Designing a minibinder against an OB domain-containing protein

How can a small protein grip a surface where oily and charged side chains lie close together? This site on an OB domain-containing protein poses that problem, since burying hydrocarbon is generally favorable while burying an unpaired charge is costly. Every structure and outcome here is computed, and none is measured in a laboratory.

Target sequence: MRAYLEGVHMNDRIFYKEKSLKEVDVEKDDRIKVLGTIVNLDYENSSFDIDDSSGRTTVIVKNSELMKGLKLGQFVRVFGRVVPYEGGFEIIADLIQDMNNLNKEILKEYLELKKSLKA

Starting binder, 69 residues: SHIVSKKAVKKFSKNDPKLKKAVKAFFKSVGNKKRVELRVLMKGLLKAVKKGKVDLLAVDALVDKLLRQ

The predicted pose of the binder on its target:
Amino acid sequence: MRAYLEGVHMNDRIFYKEKSLKEVDVEKDDRIKVLGTIVNLDYENSSFDIDDSSGRTTVIVKNSELMKGLKLGQFVRVFGRVVPYEGGFEIIADLIQDMNNLNKEILKEYLELKKSLKA
Amino acid sequence: SHIVSKKAVKKFSKNDPKLKKAVKAFFKSVGNKKRVELRVLMKGLLKAVKKGKVDLLAVDALVDKLLRQ
């Protein structure tokens, strides 16, 4: 699996909260990870939209060369920072992982098992 | 189905003492099989999380590594 690193070496372990897009709180959340599908690519603005069924938002890709490796319909995990934008939020990507090689049904089952653990 | 080897699971869990112990207990519970379905491993390790024997973040990291295999 390929991971797309957005430019800056992080010298400490950085914790990213697992979130659905609906769960994001613009005022409290900073570093999040979100799993979703690329549903729009905007090469002019070096960005794409991610959709996880609960919501959709724009992901900013600081290094525009990384846009070349992204495809519509690609299943990805984005590690990034929440920033306010036009009454909602955007995500500035730190890392984009290609998740297309993964068994999506097993991943979904794992997420459901974790959800039932918290209930 | 996604089959994982005991060797890979142990390799990815060796640096976390609580995870290492939970993995050892899981494999003992399934007869020390050299290969298991990832689904079965996930369920077993999440039971250990519920019992407070290992942290969820450690299990998340292990599952992530195994899903990338």
């Amino acid at each position: 699996m390929r991971a797309y690193l957005e430019g800056v070496h992080m010298n400490d372990r950085i914790f990213y909260k697992e979130k659905s897009l609906k769960e994001v709180d613009v005022e409290k959340d900073d570093r999040i990870k979100v799993l979703g599908t690329i549903v729009n690519l905007d090469y002019e603005n070096s960005s794409f939209d991610i959709d996880d069924s609960s919501g959709r938002t724009t992901v900013i890709v600081k290094n525009s060369e990384l846009m070349k490796g992204l495809k519509l319909g690609q299943f990805v995990r984005v590690f990034g920072r929440v920033v306010p934008y036009e009454g909602g939020f955007e995500i500035i990507a730190d890392l984009i992982q290609d998740m297309n090689n993964l068994n999506k049904e097993i991943l979904k089952e794992y997420l459901e098992l974790k959800k039932s653990l918290k209930a | 189905s996604h089959i994982v080897s005991k060797k890979a699971v142990k390799k990815f869990s060796k640096n976390d003492p609580k995870l290492k112990k939970a993995v050892k207990a899981f494999f003992k519970s399934v007869g020390n099989k050299k290969r298991v379905e990832l689904r079965v491993l996930m369920k077993g390790l999440l039971k250990a999380v519920k019992k407070g024997k290992v942290d969820l973040l450690a299990v998340d990291a292990l599952v992530d590594k195994l899903l990338r295999q």

Each mutant is made from the best design so far, the incumbent, and compared with it. Residues belong to the binder unless marked as the target's.

Which binds more strongly, the mutant with L to R at position 56 or the starting design?

Result: The starting design is predicted to bind more strongly and stays. L56, in helix 4, rests against target K114. The mutant cannot be placed reliably, so its contacts offer no explanation.

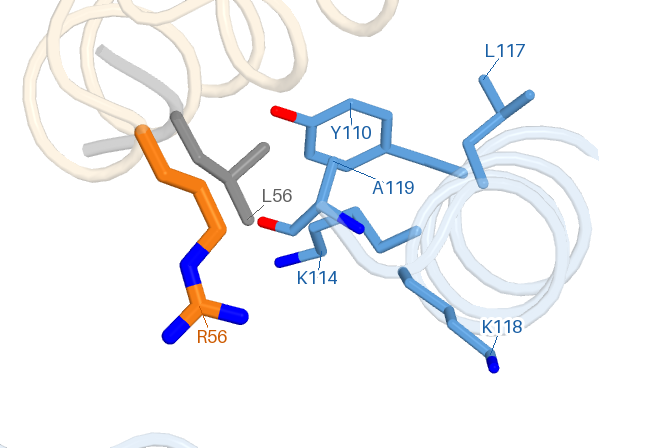
L to R at position 56, with the old side chain gray, the new one orange, and target residues including Y110, K114 and L117 blue. These views use one predicted model apiece and draw its polar contacts as dashes; a bond that most other predictions lack is treated as absent in the text.

Does R to K at position 68 leave binding intact?

Result: No, it impairs predicted binding. Loop residue R68 touches target M1 and lies near the like charge of target R77. Lysine keeps the positive charge but yields no dependable pose, leaving the cause unclear.

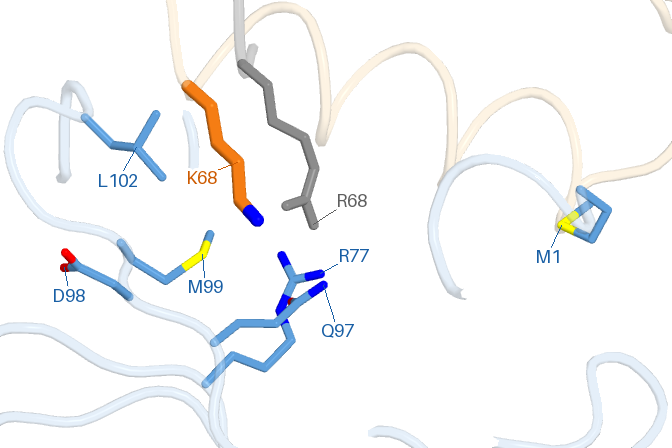
R to K at position 68, near target M1, R77 and L102.

Is D to E at position 64 affinity-enhancing, affinity-reducing or neutral?

Result: Affinity-enhancing in the prediction, and E64 is kept. Both acids form a salt bridge from helix 4 to target R77, and L67 now also meets target L107. Glutamate's extra methylene may let the charges pair while the helix settles more comfortably.

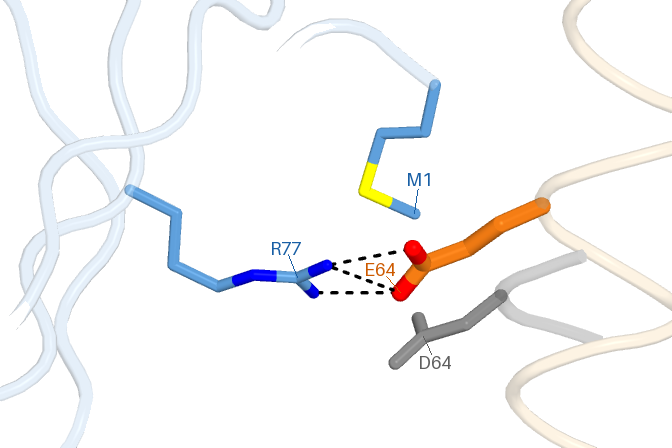
D to E at position 64, near target M1 and R77.

How does R to L at position 68 rank against the incumbent?

Result: The incumbent is predicted to bind far more strongly. Its R68 now lies against target L102. Leucine might seem a natural partner, but the mutant's placement is uncertain, suggesting that hydrophobicity alone is not enough here.

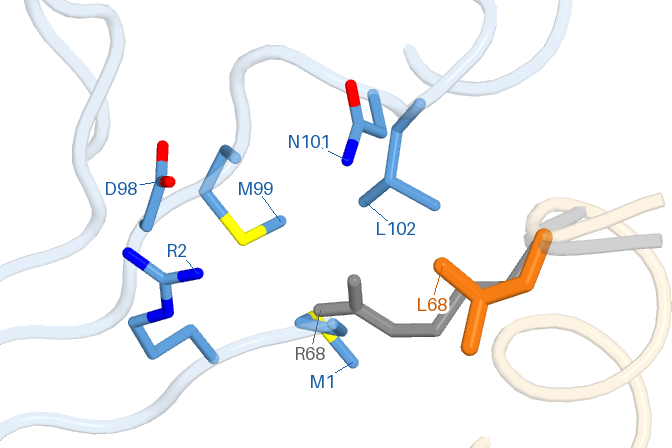
R to L at position 68, near target M1, M99 and L102.

With E64 present, does L to R at position 56 preserve binding?

Result: Yes, it improves predicted binding, and R56 is carried forward. Arginine still leans on target K114, despite their like charges, and adds a salt bridge to target E18. K50 gains a hydrogen bond to the backbone of target L117, and E64 reaches target L102. The same substitution lost alongside D64, so its value depends on its background.

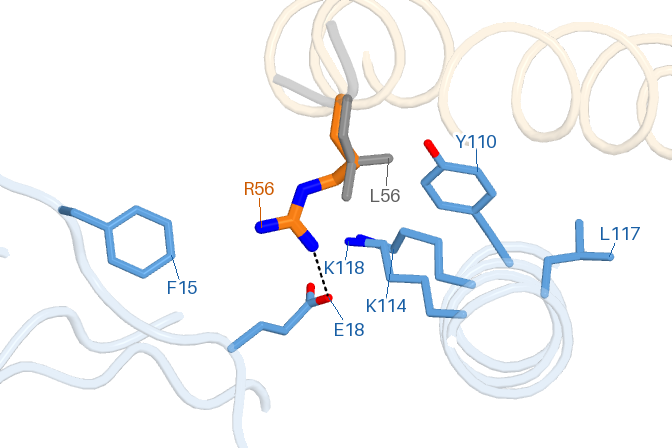
L to R at position 56, near target F15, E18 and K114.

How should E to L at position 64 be classified?

Result: Strongly affinity-reducing, as modelled. E64 pairs with target R77 and touches target L102, whereas the mutant has no trustworthy pose. Losing the acid probably leaves target R77 without its partner.

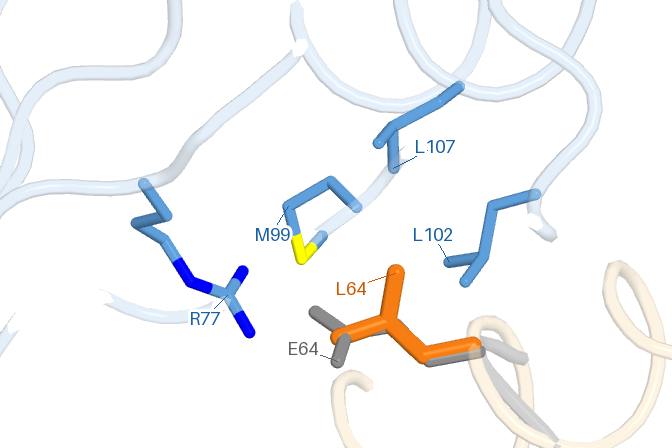
E to L at position 64, laid onto the earlier design's pose, near target R77 and L102.

Which binds more strongly, the mutant with L to I at position 38 or the incumbent?

Result: The mutant is predicted to be stronger and takes over. L38, in helix 3, only grazes target I106, while isoleucine packs against it. Branching nearer the backbone seems to fit better, although L67 loses contact with target L102.

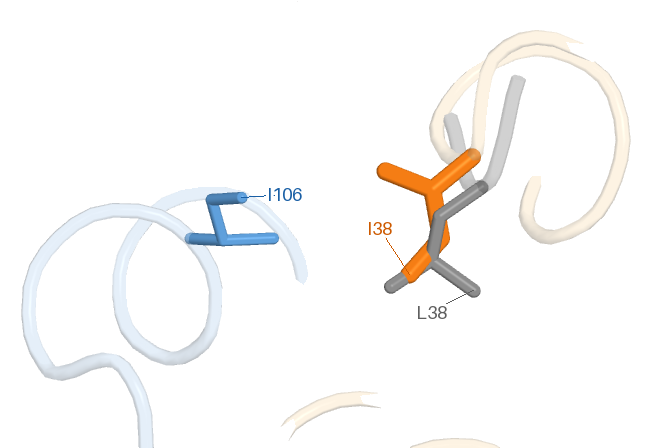
L to I at position 38, beside target I106.

Does binding tolerate M to Y at position 42?

Result: No, predicted binding suffers greatly. M42, in helix 3, nestles against target I106 and Y110. The mutant cannot be positioned with confidence, perhaps because a rigid, bulky ring fits poorly where flexible methionine sits.

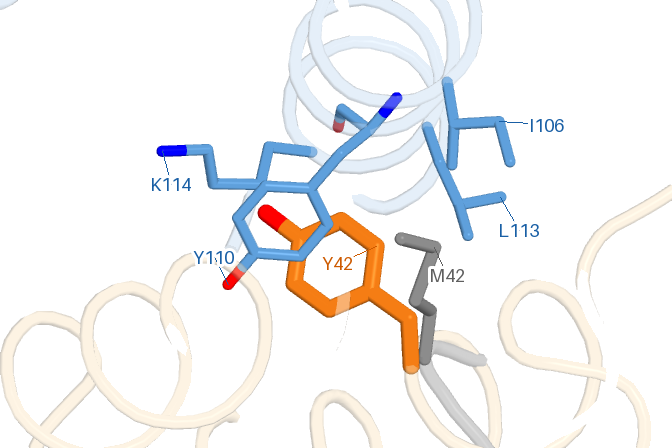
M to Y at position 42, laid onto the earlier design's pose, near target I106 and Y110.

Is K to E at position 20 enhancing, reducing or neutral?

Result: Neutral for computed affinity, so K20 stays. Neither side chain makes lasting contact with the target from helix 2, which probably explains why reversing the charge matters so little.

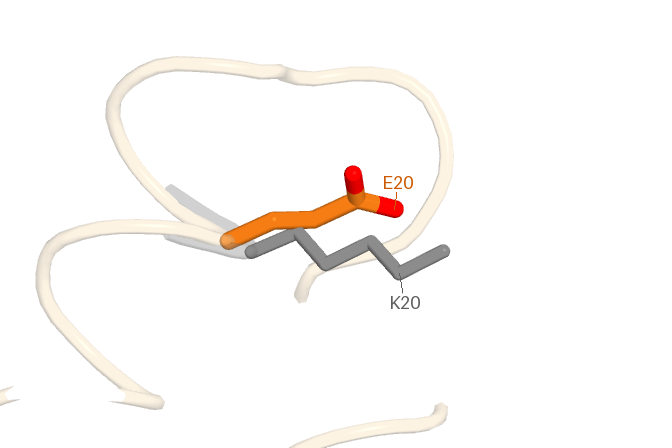
K to E at position 20, with no target residue close enough to draw.

How does a mutant combining I to M at position 38, L to F at position 46, V to F at position 63 and E to D at position 64 rank?

Result: The incumbent is expected to bind far more strongly. Its I38 meets target I106, V63 meets target Y110, E64 pairs with target R77, and L46 spans target Y110, L113, K114, L117 and A119. No reliable pose emerges for the mutant. Two new rings may crowd the interface, but no single substitution can be blamed.

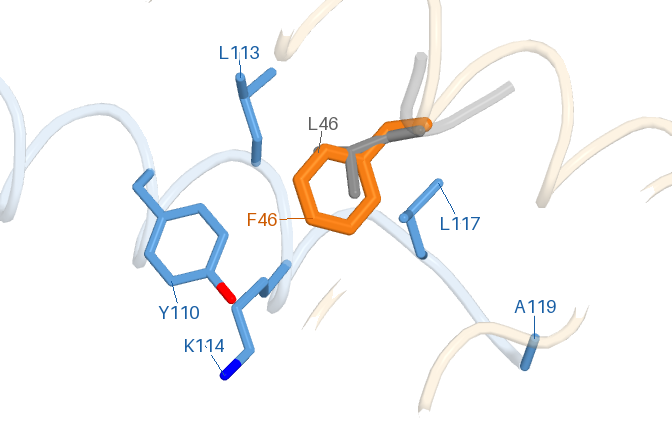
L to F at position 46, near target Y110, L113 and L117.

Is binding intact after I to Y at position 3, D to N at position 16, V to E at position 40 and R to E at position 68 together?

Result: Yes, predicted binding improves, and all four are kept. Positions 3, 16 and 40 have no persistent target contact before or after, and position 68 touches target L102 either way. An acid there might suit nearby target R77, but the contacts do not explain the gain, and the credit belongs to the group.

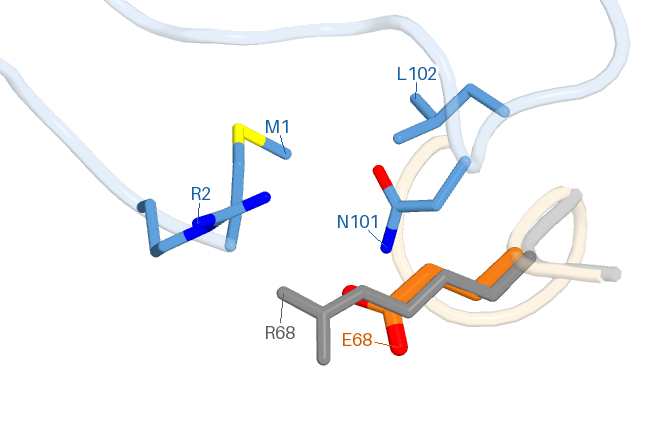
R to E at position 68, near target M1, R2, N101 and L102.

In which affinity class does E to F at position 64 fall?

Result: Strongly reducing, by prediction. The ring touches target R77, M99, L102, L107 and Y110, but the salt bridge disappears and L67 loses target N103. Broader packing apparently cannot replace the charge pair.

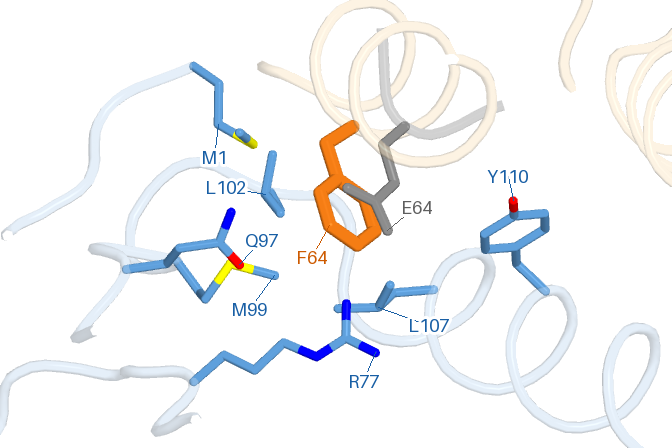
E to F at position 64, near target R77, M99, L102, L107 and Y110.

Which is stronger, the incumbent or the mutant with K to Y at position 43?

Result: Neither, as their predicted binding looks equivalent, and K43 stays. From helix 3, lysine touches target L113, and tyrosine touches target L117 as well. The hydrocarbon stem of lysine may already supply what is useful here.

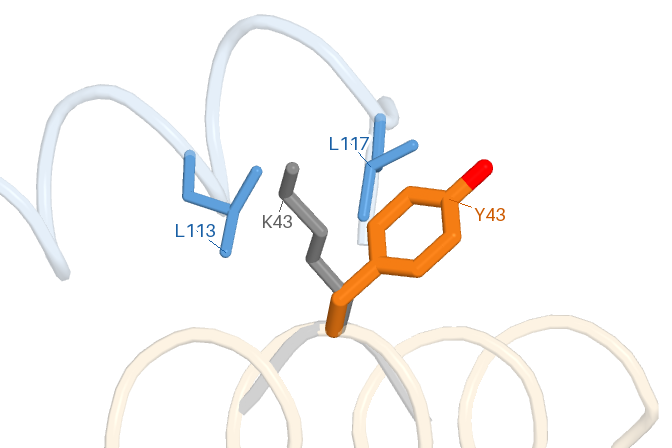
K to Y at position 43, beside target L113 and L117.

Does E to R at position 64 leave binding intact?

Result: No, it severely impairs modelled binding. The acid that pairs with target R77 becomes a positive charge. Repulsion is a plausible cause, though the mutant's pose is too uncertain to show it.

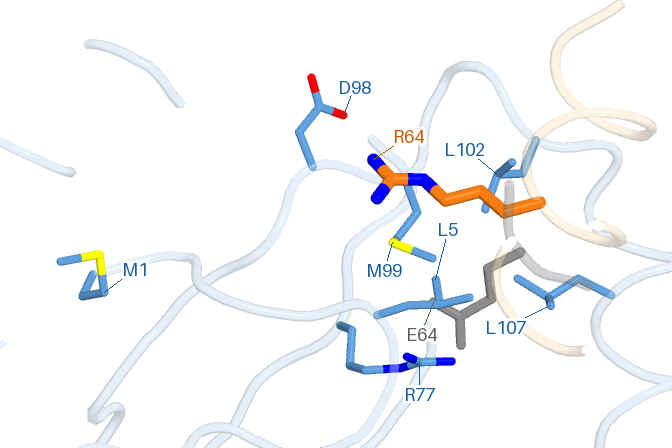
E to R at position 64, near target R77, M99 and L102.

Is K to F at position 50 affinity-enhancing, affinity-reducing or neutral?

Result: Affinity-reducing, as computed. K50, in helix 3, donates a hydrogen bond to the backbone of target L117. Phenylalanine cannot, and merely brushes target L117 and K118, while L46 loses target A119. This edge seems to prefer a polar tip.

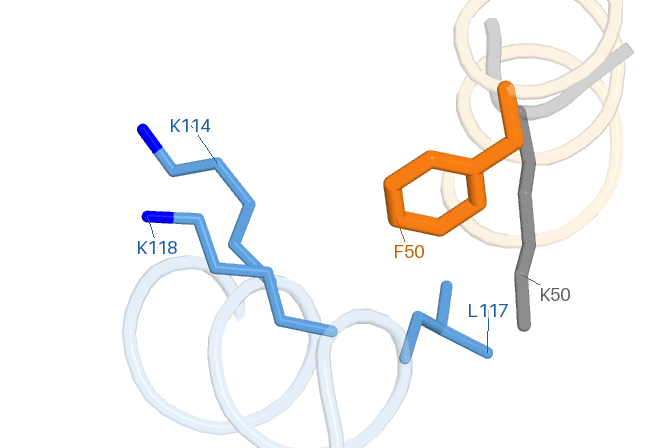
K to F at position 50, near target K114, L117 and K118.

How does E to D at position 64, on its own, rank against the incumbent?

Result: The incumbent is predicted to bind far more strongly. Aspartate keeps the salt bridge to target R77 but no longer touches target L102. M42, L57 and L67 gain contacts with target I106, F15 and L102 respectively, while K43 loses target L113 and L67 loses target N103. The shorter acid may pull the binder into a less favorable seat.

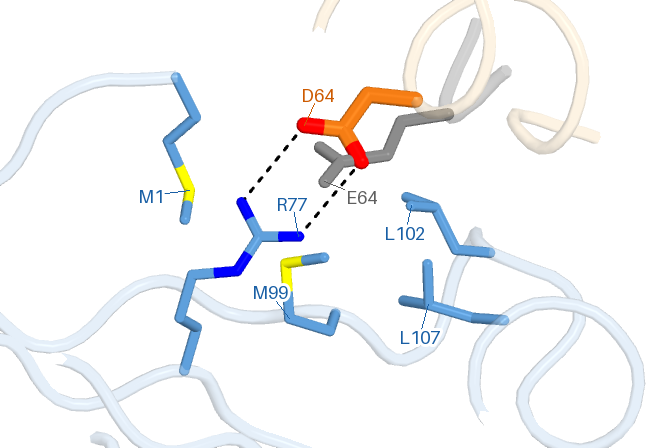
E to D at position 64, near target R77, L102 and L107.

The best design carries Y3, N16, I38, E40, R56, E64 and E68. Its predicted binding is far better than that of the starting design, and its interface is modelled with confidence.

Final binder: SHYVSKKAVKKFSKNNPKLKKAVKAFFKSVGNKKRVEIRELMKGLLKAVKKGKVDRLAVDALVEKLLEQ

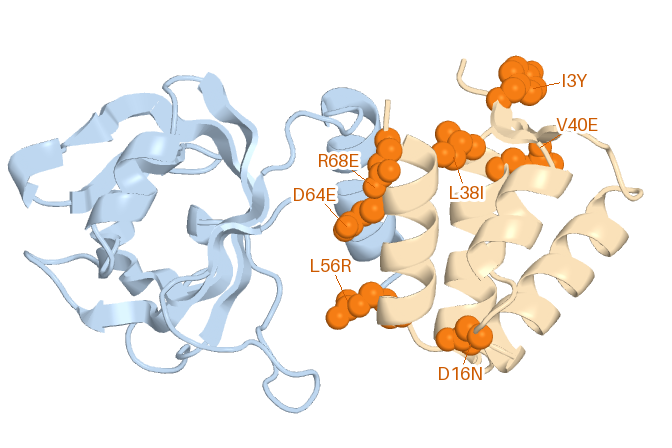
The whole final complex, with the target pale blue, the binder pale orange, and side chains that differ from the start as orange spheres.

What does this target want from a binder? Most clearly, the predictions favor glutamate at position 64, with the charge to pair with target R77 and the length to touch target L102. They also favor aliphatic or flexible nonpolar side chains along the target's helix: I38 on target I106, M42 and V63 on target Y110, L46 among target Y110, L113 and L117, and L67 on target I106 and L107.

Polar contacts frame that patch. K50 bonds to the backbone of target L117. R39 pairs with target E109, D60 engages target Y110 and K114, and the backbones of L67 and Q69 bond to those of target N103 and N101, although no substitution tests these four positions. R56 is favored only once E64 is present, and its bridge to target E18 is absent from the final model.

The predictions disfavor a shorter acid, a hydrophobe or a positive charge at position 64, tyrosine at 42, phenylalanine at 50, and lysine or leucine at 68. At this site, matching charge, length and shape appears to count for more than adding bulk.